The surface of the target that this binder covers is a shallow patch built mostly from helices, with a few loops along its edge. Greasy and aromatic side chains lie beside acids, a basic residue or two and a histidine, so a binder here has to satisfy both oily and charged neighbors. The target is the ribonuclease VapC from Gammaproteobacteria, the toxin half of a toxin-antitoxin pair. The binder is a nanobody, which reaches the patch mainly through its three CDR loops.

Target sequence: MLVDTDVLIWSFRGRESARAAIDEASPVALSIITYMELVQGVHNKVELQRLRASIRTQDWQIAGLTEEVGARATTYVEAYALSDGLGLADALIAATATLRGDALLTGNTRHYRCIPGLVLVSYVPD
Starting binder sequence: QVQLVESGGGLVQAGGSLRLSCAASGRTDYGVSMGWFRQAPGKEREFVAVVRLFFGGTDYAHSVKGRFTISRDNAKNTVYLQMNSLKPEDTAVYYCAVRTLHSSAGVFDYWGQGTQVTVSS

Numbering runs sequentially along each chain, not by an antibody scheme. All structures and outcomes here are computed, not measured: likely, perhaps, but unverified.

In the starting model, binder F54 and F55 in CDR2 carry much of the greasy contact, F54 over target I9, F12, R13, L38 and G41, and F55 over F12, E47, R50 and L51. In CDR1, binder Y30 rests on D6 and I9. In CDR3, binder R99 hydrogen-bonds to H43 and the backbone of Q40, while L101 covers I9 and E37. Each step below is compared with the parent, the best design so far.

What would you expect if L53E/F55P were applied to the binder and then tested against the target? In the parent, L53 lies against target R13, and F55 sits among F12, E47, R50 and L51, with its backbone hydrogen-bonded to R50. Expect much weaker binding, by prediction; the parent stays. The model gives no dependable placement for either new side chain. Losing the F55 ring probably hurts, but the pair doesn't show how the blame divides.

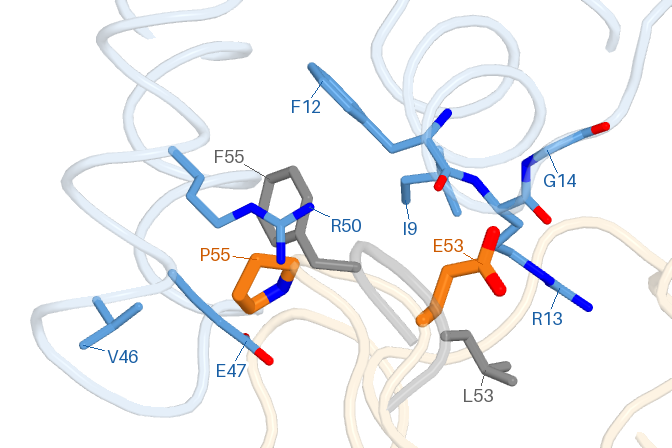
Close-up of L53E/F55P laid onto the earlier design's pose, near target F12, R13, E47 and R50, with the old side chains gray, the new ones orange and the target's residues blue. Only one of the repeated predictions is pictured each time, with dashes for its possible hydrogen bonds; the discussion ignores those that don't recur across predictions.

Quick sanity check on Y30L/G31A: predicted gain, loss or wash? Y30 covers target D6 and I9, while its neighbor G31 makes only slight contact with I9 and R13. Loss, says the model, and the parent is kept. The new contacts can't be read reliably. Leucine is greasy but lacks tyrosine's aromatic ring and hydroxyl, which may matter beside D6; G31A could also contribute.

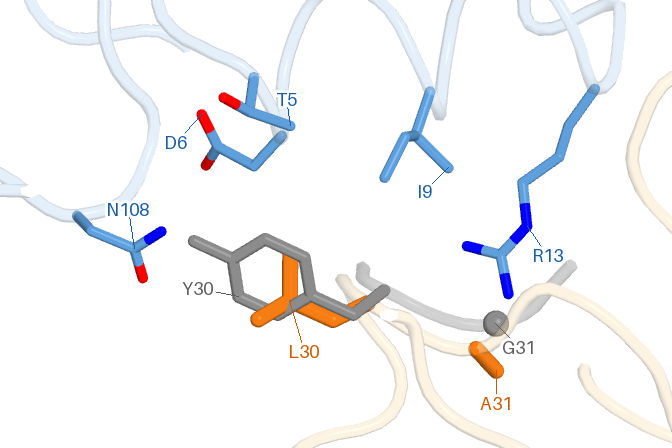
Close-up of Y30L/G31A near target D6, I9, R13 and N108.

Is it correct to say that the G31L variant is predicted to outperform the parent in binding the target? The glycine has no side chain and only grazes I9 and R13. Correct; it is predicted to bind better, and it becomes the new parent. The backbone of L31 now hydrogen-bonds to target R13. No firm contact is seen for the leucine side chain itself, so the contacts explain the gain only in part.

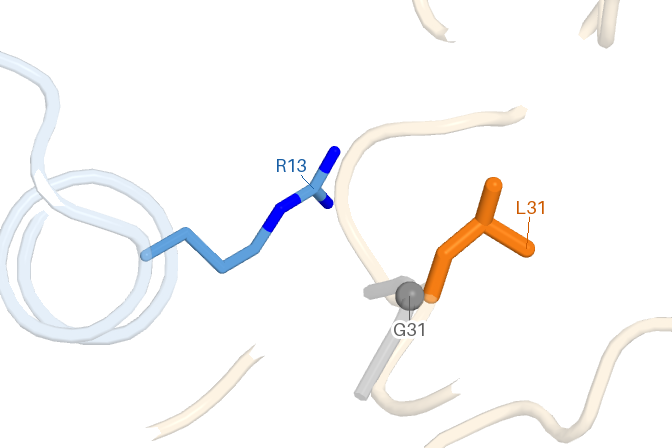
Close-up of G31L beside target R13.

Up, down or flat: predicted binding after F55E? This replacement acts alone, on the phenylalanine that lies against F12, E47, R50 and L51. Down, and by a wide margin in the prediction, so the G31L design remains the parent. The glutamate has no dependable modelled position. A likely reason is that a negative charge replaces a greasy ring close to the target's own acid, E47; R50 nearby doesn't appear to make up for it.

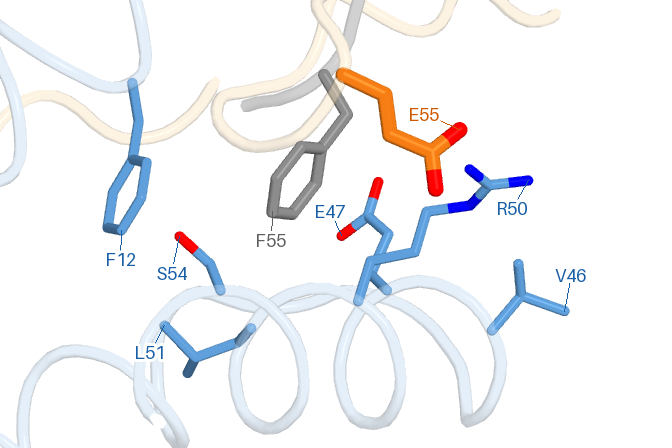
Close-up of F55E near target F12, E47, R50 and L51.

Any predicted binding penalty from L31F/R99A? In the parent, the backbone of L31 hydrogen-bonds to R13, and the side chain of R99 hydrogen-bonds to H43 and to the backbone of Q40. Yes, a large one, and the parent is unchanged. Neither new side chain is placed reliably. Alanine can't form the arginine's side-chain hydrogen bonds, which probably costs something, but L31F came along too, so the loss can't be pinned on either.

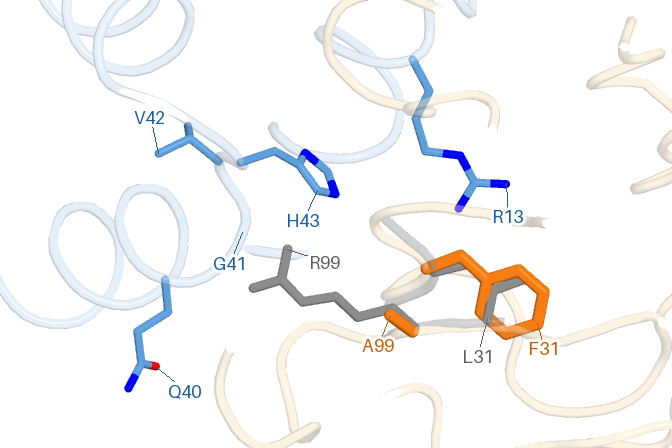
Close-up of L31F/R99A laid onto the earlier design's pose, near target R13, Q40 and H43.

What would you expect if R52Y/G57S were applied to the binder and then tested against the target? R52 lies on H43 and forms a salt bridge with E47; G57 has no steady contact. Expect stronger binding, according to the model, and this design becomes the parent. Y52 still covers H43, while S57 hydrogen-bonds to E47. The new bond may partly replace the lost salt bridge, though the pair doesn't reveal which replacement helps.

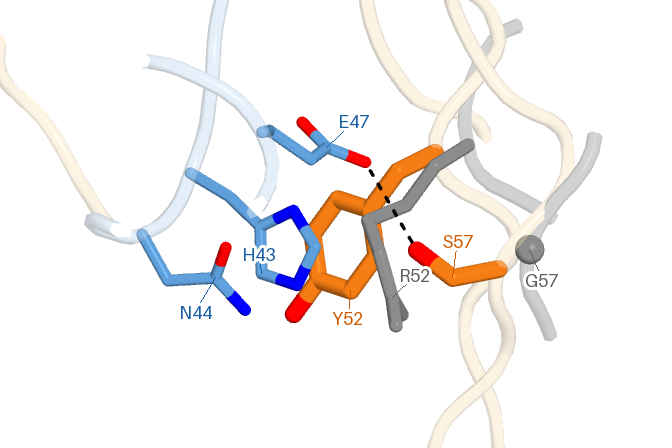
Close-up of R52Y/G57S near target H43, N44 and E47.

Quick sanity check on T28E/L53Q: predicted gain, loss or wash? T28 offers a backbone hydrogen bond to R13, and L53 lies against the same arginine. Loss, in the model's view; the parent holds. E28 keeps the backbone bond and adds contact with W10, and Q53 still touches R13. Meanwhile the backbone bond from L31 to R13 disappears, which may be part of the cost, but the contacts don't settle the matter.

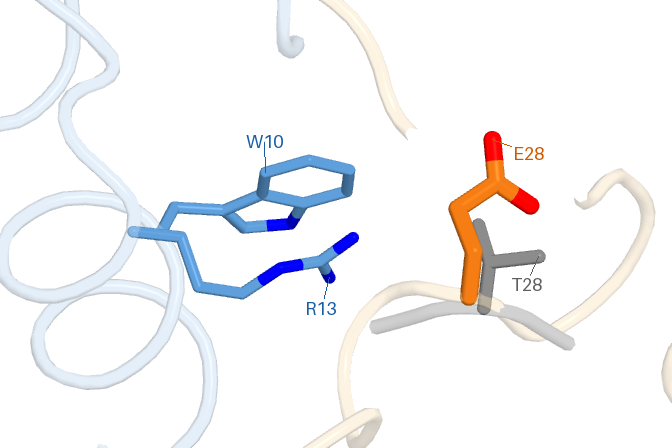
Close-up of T28E near target W10 and R13.

Is it correct to say that the T28S/F54L variant is predicted to outperform the parent in binding the target? T28 again contributes its backbone bond to R13, and F54 spreads over I9, F12, L38, G41 and V42. Incorrect; it is predicted to fall far behind, and the parent stays. S28 keeps the backbone bond. L54 still reaches I9, F12 and G41 but no longer L38 or V42, as might be expected of a smaller side chain. The bonds from L31 to R13 and from R99 to Q40 are also lost, so the drop has several possible sources.

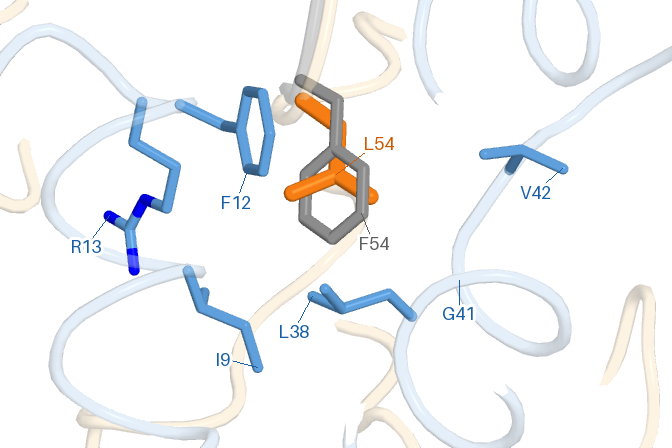
Close-up of F54L near target I9, F12, L38, G41 and V42.

Up, down or flat: predicted binding after Y30P/Y52F? Y30 touches T5, D6 and I9, and Y52 covers H43. Down, so the parent is retained. P30 keeps D6 and I9 and adds W10, and F52 covers V42 as well as H43. Yet the backbone bond from T28 to R13 goes, as does D29's contact with W10. Proline restricts the backbone, which may disturb this loop, though Y52F isn't ruled out as a cause.

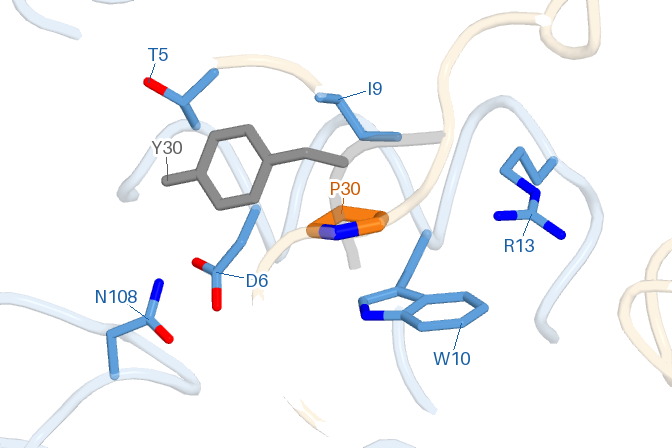
Close-up of Y30P near target D6, I9, W10 and N108.

Any predicted binding penalty from F54L/S57G? F54 covers I9, F12, L38, G41 and V42, and S57 hydrogen-bonds to E47. None, and no bonus either; with binding predicted about level, the parent is kept. L54 now touches I9, F12 and R13, and G57 loses its bond to E47. Binder S33 regains a hydrogen bond to H43, which may offset some of this. In this pairing, at least, leucine at 54 is tolerated.

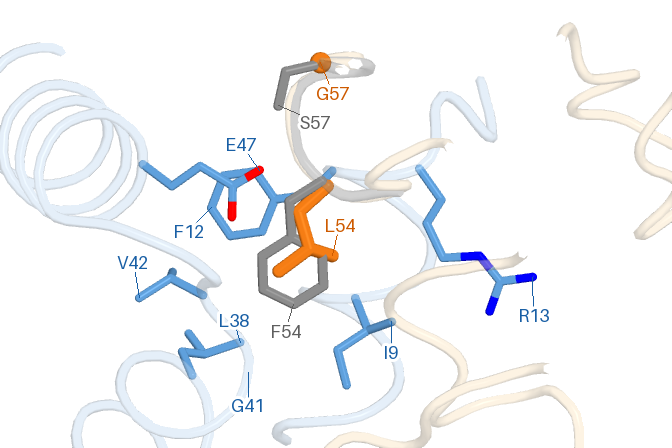
Close-up of F54L/S57G near target I9, F12, L38, G41 and E47.

What would you expect if D29S were applied to the binder and then tested against the target? D29 lies against W10 and hydrogen-bonds to N108, but its negative charge sits close to that of target D6. Expect stronger binding, the model suggests, and the variant becomes the parent. S29 stays on W10 and hydrogen-bonds to it, while Y30 takes up a bond to N108. Removing the clash of like charges is the likely reason.

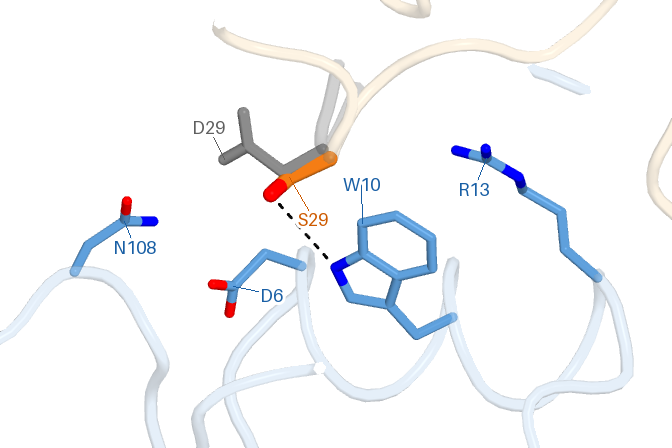
Close-up of D29S near target D6, W10 and N108.

Quick sanity check on A105Y: predicted gain, loss or wash? A105, in CDR3, has no steady contact with the target. Wash; the parent remains. Y105 does reach H43, lying against it and hydrogen-bonding to its backbone. The added contacts evidently bring no predicted benefit, and the model doesn't show what cancels them.

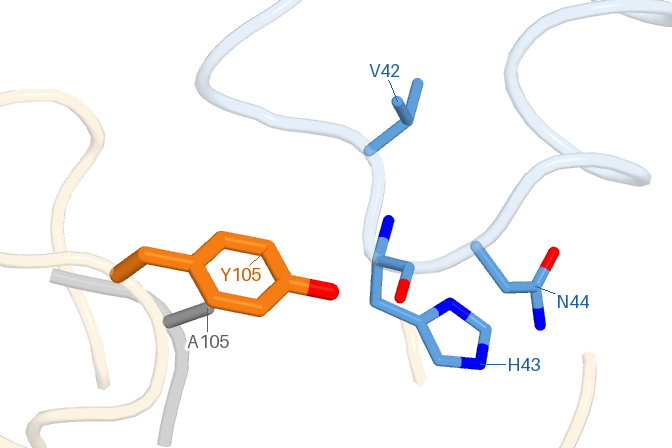
Close-up of A105Y near target V42, H43 and N44.

Is it correct to say that the F55N variant is predicted to outperform the parent in binding the target? F55 is still set among F12, E47, R50 and L51. Incorrect; its predicted binding is far weaker, and the parent stands. N55 touches only E47. A small polar side chain probably can't replace the greasy contact that the ring makes with F12 and L51.

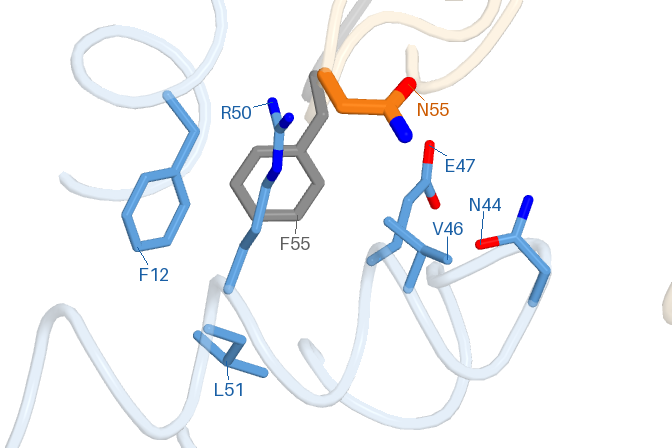
Close-up of F55N near target F12, E47, R50 and L51.

Up, down or flat: predicted binding after T28A/Y30R? T28 gives its backbone bond to R13; Y30 covers D6 and I9 and hydrogen-bonds to N108. Down, and the parent is unchanged. A28 keeps the backbone bond. R30 forms a salt bridge with E37 but gives up the tyrosine's contacts, and S29 loses its bond to W10. The new salt bridge seems not to repay those losses.

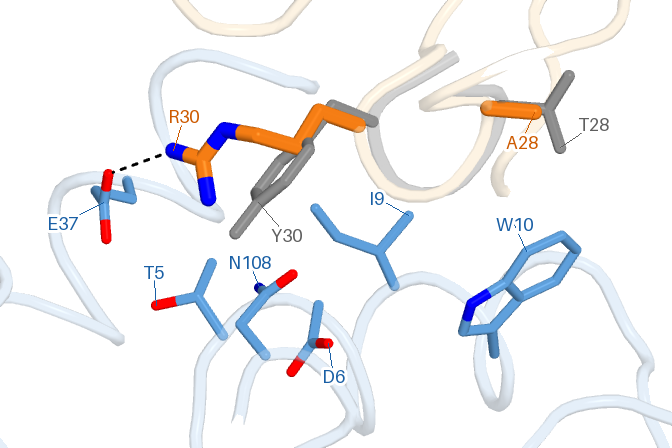
Close-up of T28A/Y30R near target D6, I9, E37 and N108.

Any predicted binding penalty from Y52G/S104P? Y52 covers H43 and hydrogen-bonds to it; S104 has no steady contact. None; it's a bonus, and this design becomes the parent. G52 makes only slight contact with H43 and E47, and P104 touches nothing steadily. Elsewhere, F55 regains its backbone bond to R50 and S57 settles against H43. Those shifts may help, but the contacts don't say which replacement drives them.

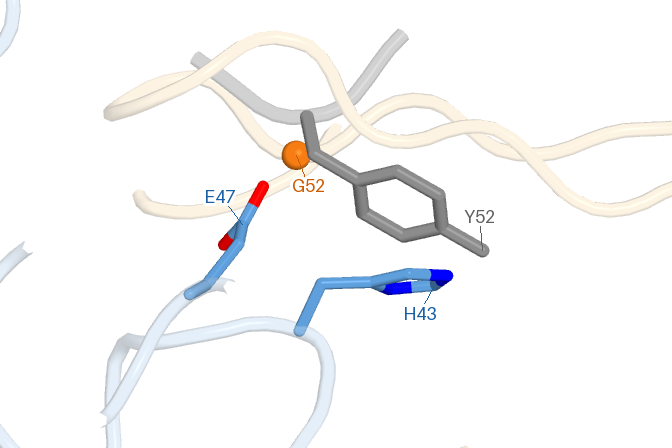
Close-up of Y52G near target H43 and E47.

That last design is the overall best, predicted to bind far better than the starting binder. It carries D29S/G31L/R52G/G57S/S104P.

Final binder sequence: QVQLVESGGGLVQAGGSLRLSCAASGRTSYLVSMGWFRQAPGKEREFVAVVGLFFGSTDYAHSVKGRFTISRDNAKNTVYLQMNSLKPEDTAVYYCAVRTLHSPAGVFDYWGQGTQVTVSS

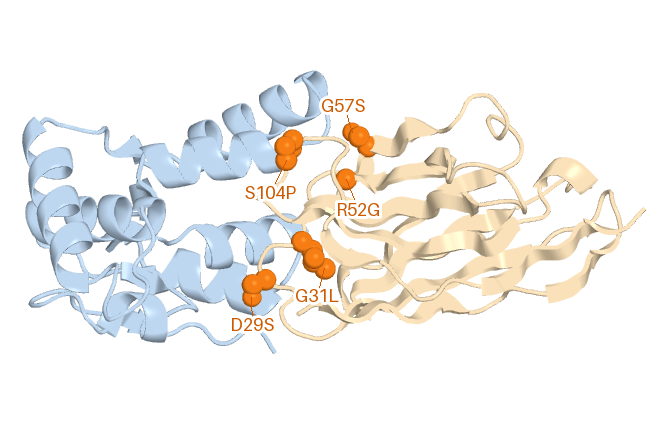
The whole final complex, with the target pale blue, the binder pale orange and the side chains that differ from the start shown as orange spheres.

What does this target want from a binder? The predictions speak most clearly at position 55: keep a large, greasy aromatic ring against F12 and L51, since both an acid and a small polar side chain, each tried alone, cost a great deal. At 29, they favor a small, uncharged polar residue beside W10, and no acid near D6. At 31, leucine is favored over glycine.

Other lessons carry more doubt, because the replacements came in pairs. Tyrosine at 30 looks worth keeping: leucine, proline and arginine all appear in weaker variants. So does R99, for its side-chain hydrogen bonds, and a greasy residue at 53 beside R13. Phenylalanine at 54 is a sound default, though leucine gives mixed results. T28 bonds through its backbone, and that bond survives several side chains, none of them in a variant that gained. Serine at 57 can reach E47, but its own worth is unproven. At 52, the salt bridge to E47 appears dispensable, and even glycine is accepted in the best design. Finally, the predictions advise against counting contacts as gains in themselves: new ones at 105 and 30 bring no improvement.